Q: The target is a TetR family transcriptional regulator, and the binder is a minibinder.

Target sequence: MRVTRTIRDFENALITLLEKNSFESLTVDQICKEALMHRSSFYRYFSDKYDLLEQTLNAQINKLTENTDSEDDIIKQLLSYIDKNKDVIRHLAPNSARSSLYTEILNILSQVLLERRNLETNDPIVTALQKSDNPEMLAYVLSGAIIGTFYWWQGNNYDVPTEDVIKFARAATKSLTN

Starting binder sequence: SGLFDNLKKVISRLADPKGKEEGKRMIDLIDKKEEEYKQAVENGDDPGEARPKMINQGLEKLMAFIFIKQVL

A: All structures and outcomes here are computed, and none comes from a binding measurement.

Q: The first round mutates the binder with Leu14→Pro and Leu59→Val. What do those leucines touch, and what happens?

A: Leu14, in helix 1, rests against target Glu71, Ile74 and Ile75, and Leu59, in helix 3, against target Leu57. Predicted affinity decreases sharply, so the starting design remains the parent, the best so far. Pro14 only grazes target Glu71, and Val59 hardly reaches target Leu57. Lost hydrophobic packing and a helix strained by proline could both contribute.

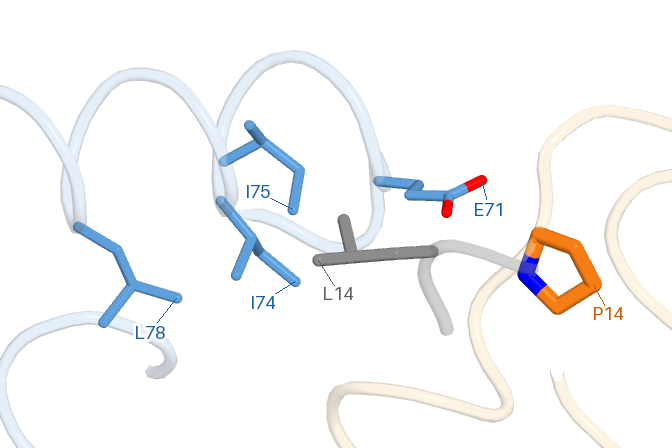
Leu14→Pro is shown with the old side chain gray, the new one orange, and target Glu71, Ile74, Ile75 and Leu78 blue. In every panel, a dashed line is a polar contact in that particular model; some don't hold up in repeat predictions, and the text doesn't count them.

Q: What about Glu21→Lys, Gly48→Trp and Ala64→Thr?

A: In helix 2, Glu21 touches target Val112 near the like-charged Glu115. In helix 3, Gly48 skims target Tyr50 and Ala64 meets target Phe150. The variant is a poorer predicted binder than the parent. Lys21 forms a salt bridge with target Glu115, Trp48 finds no lasting partner, and Thr64 adds target Ile105. Branched threonine may fit this helical site badly, but the mutations cannot be separated.

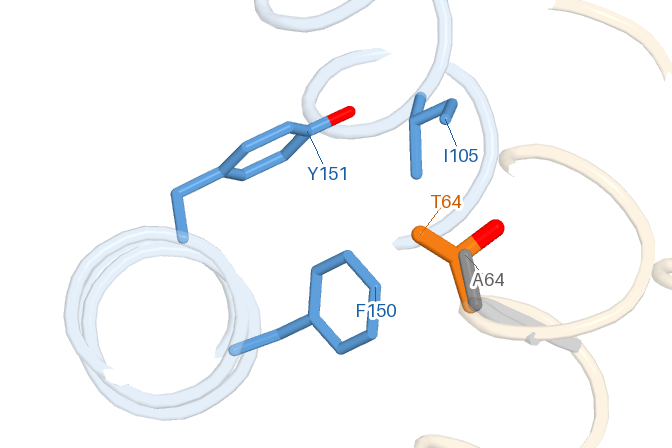
Ala64→Thr is shown with target Ile105, Phe150 and Tyr151.

Q: And Glu60→Val, Phe67→Trp and Gln70→Tyr, all in helix 3?

A: Glu60 hydrogen-bonds to target Tyr151, Phe67 fills a target pocket including Ile146, Phe150, Val165 and Ile166, and Gln70 lies against target Ile75 and Ile166. Together the mutations are predicted to weaken binding greatly. Val60 loses the hydrogen bond, Trp67 shifts toward target Ile105 and Leu109, and Tyr70 hydrogen-bonds to target Glu71. The lost bond and the displaced ring are plausible causes.

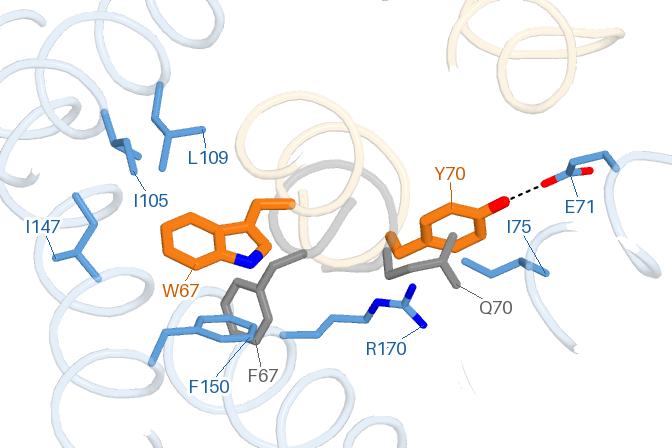
Phe67→Trp and Gln70→Tyr appear with target Glu71, Ile75, Ile105, Leu109 and Phe150.

Q: How do Arg51→Gly and Gln70→Glu fare?

A: Arg51, in helix 3, forms salt bridges with target Asp48 and Glu54 and leans on Tyr50. Gln70, besides its packing, has a backbone hydrogen bond to target Arg170. Predicted affinity decreases. Glu70 gains a salt bridge to that arginine, but Gly51 holds no contact, and that loss probably outweighs the gain.

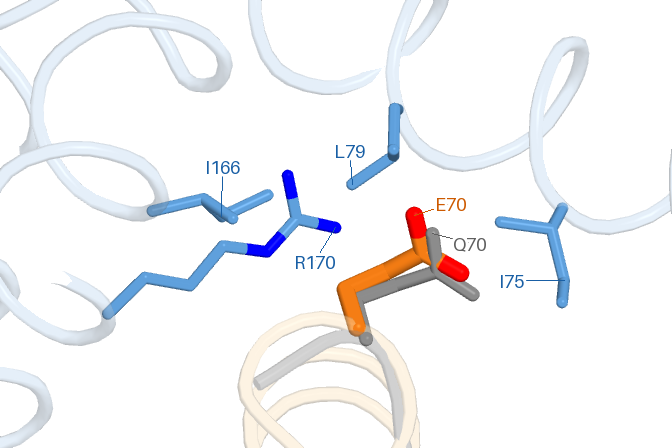
Gln70→Glu is shown with target Ile75, Leu79, Ile166 and Arg170.

Q: What does Glu60→Tyr do alone?

A: Glu60 touches target Leu101 as well as bonding to target Tyr151. The mutation is predicted to weaken binding. Tyr60 reaches target Arg98, Ile105, Phe150 and Gln154 but leaves Tyr151, suggesting that broader packing cannot replace this polar contact.

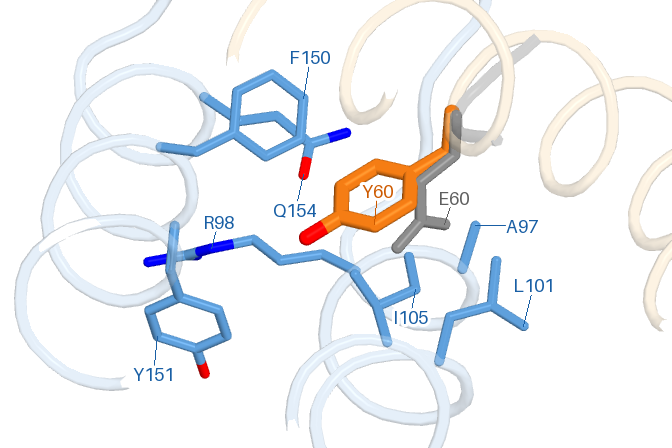
Glu60→Tyr appears with target Arg98, Leu101, Phe150, Tyr151 and Gln154.

Q: And Asn56→Glu?

A: Asn56, in helix 3, sits against target Ala93 and Pro94. Predicted affinity is about the same, and the parent stays. Glu56 keeps only the alanine contact, so the proline contact seems to matter little.

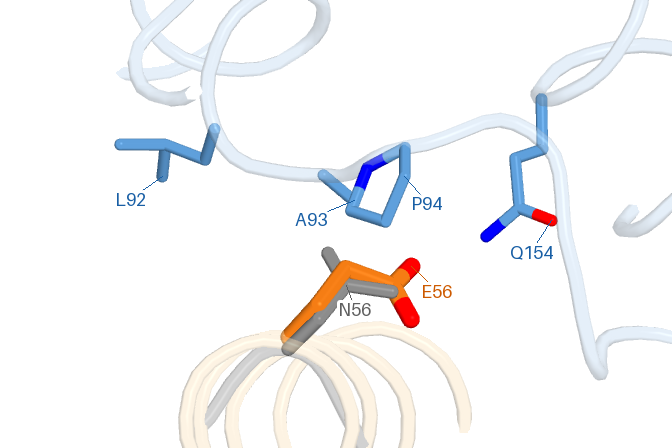
Asn56→Glu is shown with target Leu92, Ala93, Pro94 and Gln154.

Q: The next round combines Glu22→Arg, Ile55→Met and Phe67→Trp. What follows?

A: Glu22, in helix 2, touches target Val112 and pairs with Arg116. Ile55, in helix 3, meets target Leu53 and Glu54, and Phe67 occupies its pocket. This is a far poorer predicted binder. Arg22 faces the like charge of target Arg116, while Met55 keeps the same partners. Trp67 stays in the pocket, hydrogen-bonding to target Thr149 and the Ile146 backbone but losing Ala169. Repulsion or crowding may be responsible, though neither is isolated.

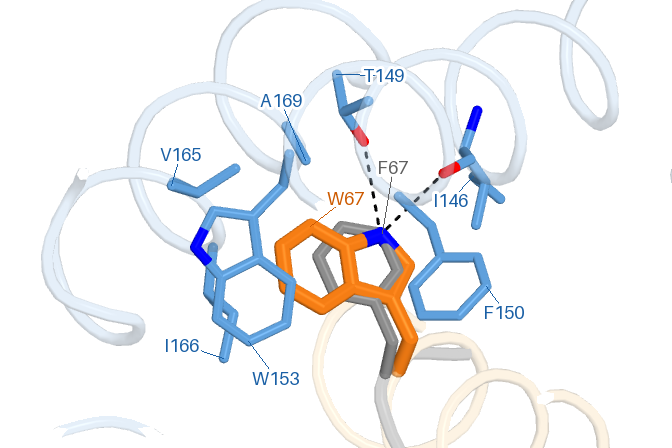
Phe67→Trp appears with target Ile146, Thr149, Phe150, Trp153 and Ala169.

Q: What about Pro52→Leu with Asn56→Ser?

A: Pro52, in helix 3, touches only target Tyr50, and Asn56 meets target Ala93 and Pro94. Predicted affinity increases, and this variant becomes the parent. Leu52 spreads across target Phe23, Glu24, Tyr50 and Pro94, while Ser56 makes only glancing contacts. Removing a proline from the helix may help, as may the wider packing, but this round does not separate the two mutations.

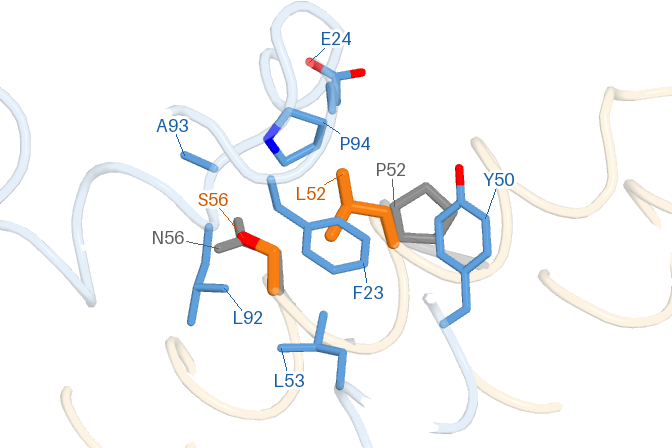
Pro52→Leu and Asn56→Ser are shown with target Phe23, Glu24, Tyr50, Ala93 and Pro94.

Q: How do Lys33→Glu and Arg51→Val compare with that parent?

A: Lys33, in helix 2, has a salt bridge to target Glu104. Arg51 has one to target Glu54 and lies on Tyr50. The pair is predicted to weaken binding. Glu33 has no stable contact, and Val51 merely brushes the tyrosine. These acidic parts of the target probably favor positive partners.

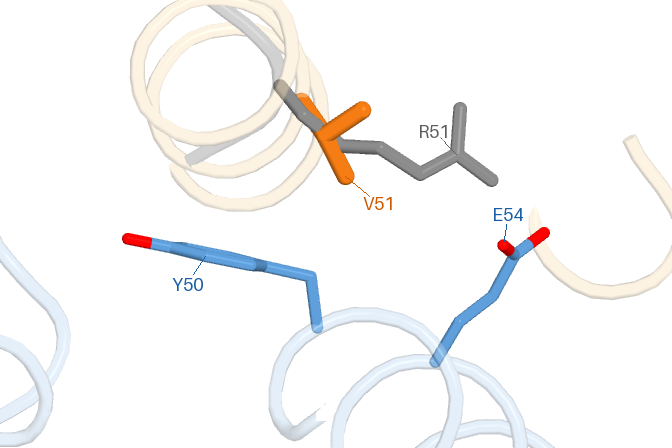
Arg51→Val appears with target Tyr50 and Glu54.

Q: And Gly19→Phe?

A: Gly19 lies in a binder loop with no steady hold on the target. The variant is a better predicted binder and becomes the parent. Phe19 only grazes target Arg116, which does not explain the gain. Elsewhere, binder Glu60 picks up target Phe150, and binder Lys61 moves from target Leu101 to Ile105, so the effect may be indirect.

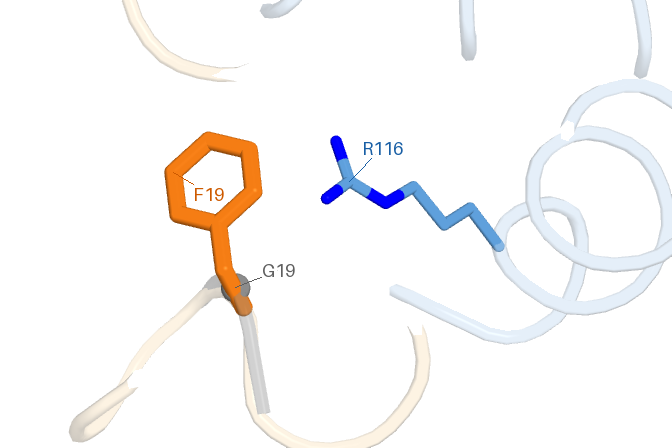
Gly19→Phe is shown with target Arg116.

Q: What comes of Leu7→Met with Leu52→Thr?

A: Leu7, in helix 1, scarcely reaches target Ile61 in this parent, and Leu52 covers target Phe23, Glu24 and Tyr50. Predicted affinity hardly moves, so neither mutation is kept. Met7 remains marginal, and Thr52 trades those contacts for target Pro94. Leucine's particular packing therefore looks dispensable, and simply lacking proline may matter more.

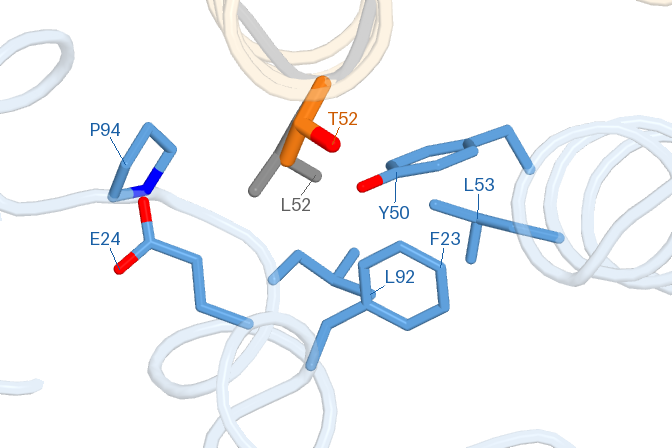
Leu52→Thr appears with target Phe23, Glu24, Tyr50 and Pro94.

Q: What does Glu22→Leu do?

A: Glu22 contacts target Val112 and bridges to Arg116. Predicted binding is essentially unchanged, and the parent stands. Leu22 keeps the valine contact without the salt bridge, which suggests that the bridge contributes little on balance.

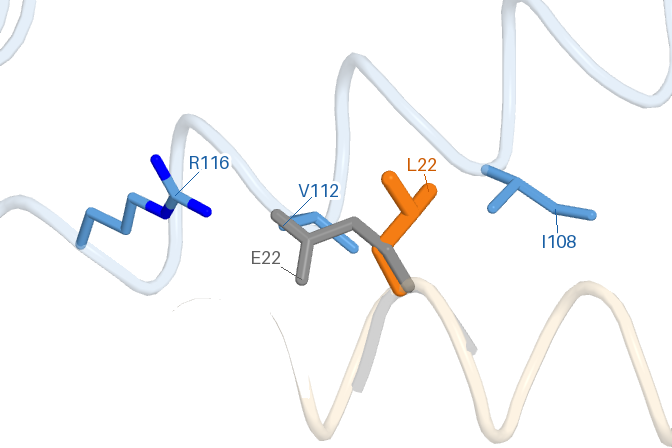
Glu22→Leu is shown with target Ile108, Val112 and Arg116.

Q: And Ser56→Asn, which restores the starting residue?

A: Ser56 now rests on target Pro94. The reversal leaves predicted affinity about level, so serine stays. Asn56 hydrogen-bonds to the backbone of target Leu92. This tolerance points to Pro52→Leu as the likelier source of the gain when the two positions change together.

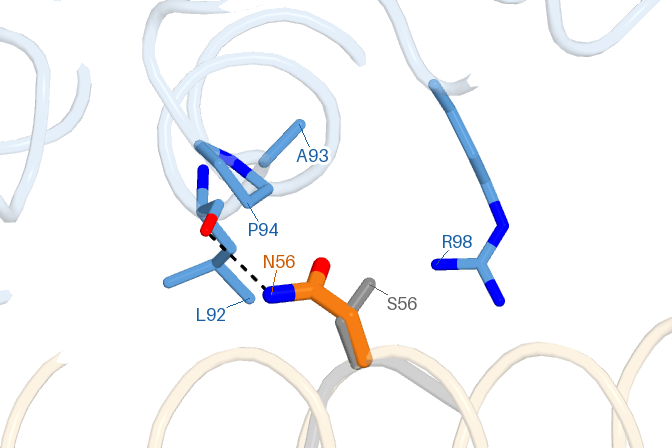
Ser56→Asn appears with target Leu92, Ala93, Pro94 and Arg98.

Q: How about Glu22→Leu, Arg25→Lys and Lys61→Ile together?

A: Glu22 still meets target Val112 and Arg116. Arg25, in helix 2, lies on target Ile108 and hydrogen-bonds to Gln111, and Lys61, in helix 3, touches target Ile105. The combination is predicted to strengthen binding, and all three mutations enter the parent. Leu22 contacts target Val112, Lys25 spans target Ile108 and Val112, and Ile61 settles on target Leu101. Less charge may suit this largely hydrophobic face. Since Glu22→Leu alone is neutral, the gain probably needs at least one of the others.

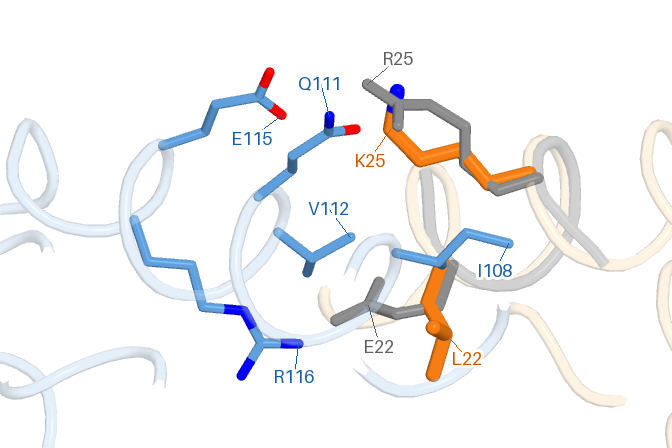
Arg25→Lys and Glu22→Leu are shown with target Ile108, Gln111, Val112 and Arg116.

Q: What happens with Gln70→Ala?

A: Gln70 touches target Ile75 and Ile166, with its backbone bonded to Arg170. The variant is a comparable predicted binder and is not carried forward. Ala70 retains target Ile166 and the backbone bond, so a long side chain seems unnecessary.

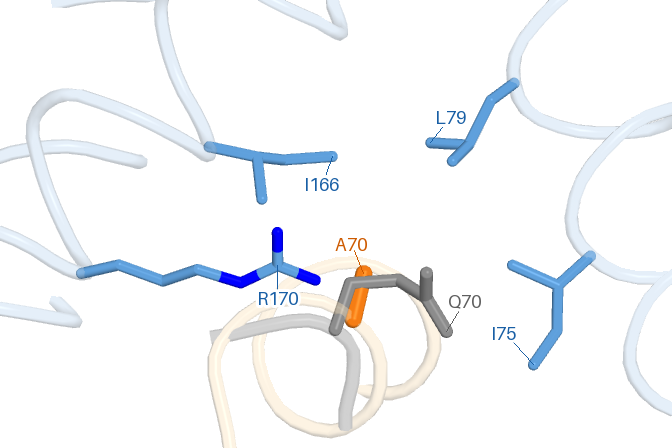
Gln70→Ala appears with target Ile75, Leu79, Ile166 and Arg170.

Q: And Glu49→Tyr?

A: Glu49, early in helix 3, just skims target Tyr50. Predicted affinity stays about the same, and the parent is retained. Tyr49 brushes target Glu24, Tyr50, Ser96 and Ala97, apparently too lightly to matter.

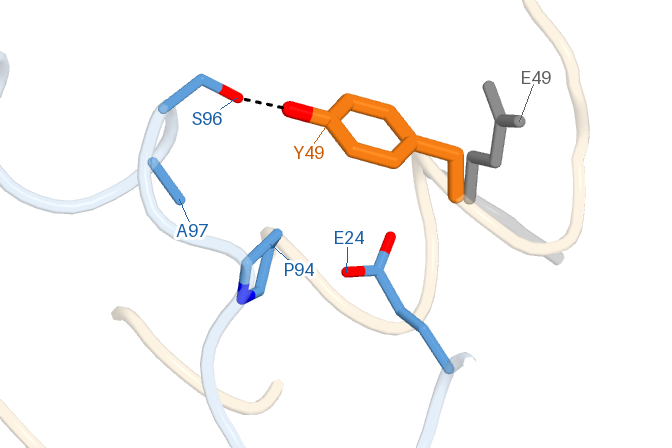
Glu49→Tyr is shown with target Glu24, Pro94, Ser96 and Ala97.

Q: What if Leu3→Trp accompanies Glu49→Tyr?

A: Leu3, in helix 1, lies along target Glu54, Leu57 and Asn58, and Glu49 is at the edge of target Tyr50. There is no clear change in predicted binding, so neither is adopted. Trp3 adds target Ile61 and a backbone hydrogen bond to target Glu54, while Tyr49 stays peripheral. Leucine may already supply the useful packing here.

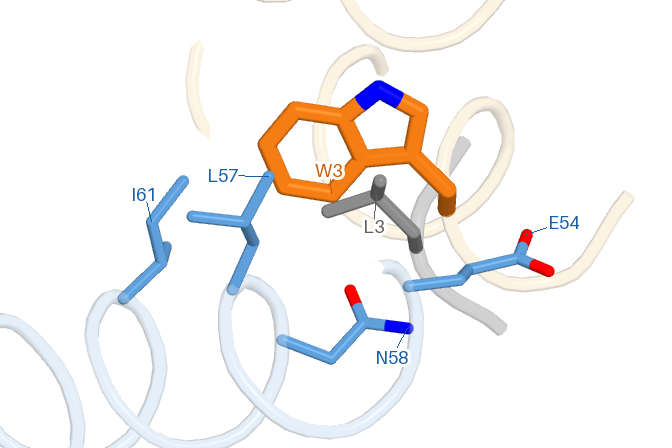
Leu3→Trp appears with target Glu54, Leu57, Asn58 and Ile61.

Q: How does Met63→Trp fare?

A: Met63, in helix 3, nestles among target Ile82, Ile89, Phe150 and Tyr158. Predicted affinity is similar, and methionine stays. Trp63 keeps target Ile82 and Phe150 and exchanges the others for Leu78 and Tyr81, plausibly an even trade of hydrophobic contacts.

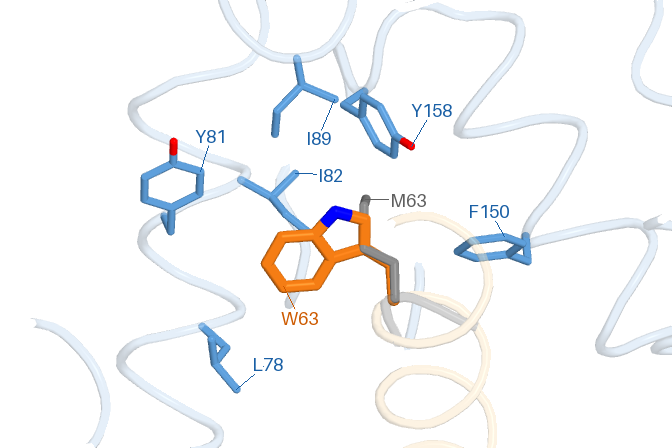
Met63→Trp is shown with target Leu78, Tyr81, Ile82, Ile89, Phe150 and Tyr158.

Q: Which design ranks highest overall?

A: The one carrying Gly19→Phe, Glu22→Leu, Arg25→Lys, Pro52→Leu, Asn56→Ser and Lys61→Ile. It is a far better predicted binder than the start, and its interface is modelled with confidence.

Its sequence: SGLFDNLKKVISRLADPKFKELGKKMIDLIDKKEEEYKQAVENGDDPGEARLKMISQGLEILMAFIFIKQVL

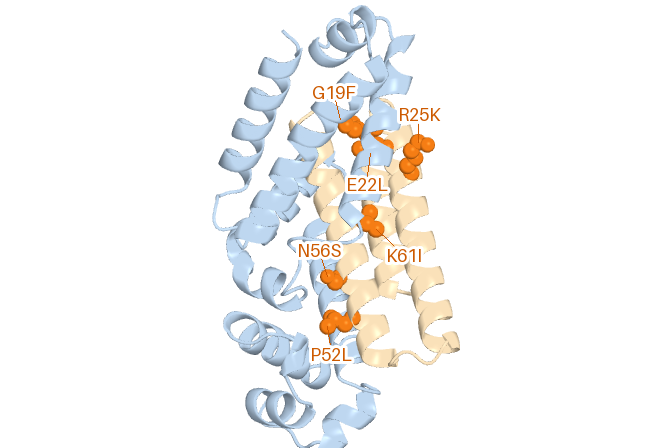
The whole final complex shows the target in pale blue and the binder in pale orange, with side chains that differ from the start as orange spheres.

Q: What does this target want from a binder?

A: The predictions favor a hydrophobic face on helix 3, where binder Ile55, Leu59, Met63, Ala64, Ile66, Phe67, Ile68 and Val71 carry much of the interface, supported by Leu3 and Leu14 in helix 1. Around it they favor specific polar partners: binder Glu60 for target Tyr151, and positive side chains at binder positions 51 and 33 for target Glu54 and Glu104.

They also favor leucine over proline at binder position 52, with threonine apparently tolerated, and Leu22, Lys25 and Ile61 as a set against the target's surface from Leu101 to Val112. Binder Phe19 is preferred to glycine for reasons the contacts leave open. Positions 3, 7, 49, 56 and 63 accept the alternatives tried, and position 70 accepts alanine, so extra contacts do not by themselves raise predicted affinity.

The clearest thing the predictions disfavor is tyrosine at binder position 60. With less certainty, because these come in combinations, they argue against proline at 14, valine at 59, threonine at 64, tryptophan at 67, arginine at 22 beside target Arg116, and removing the positive charges at 33 and 51.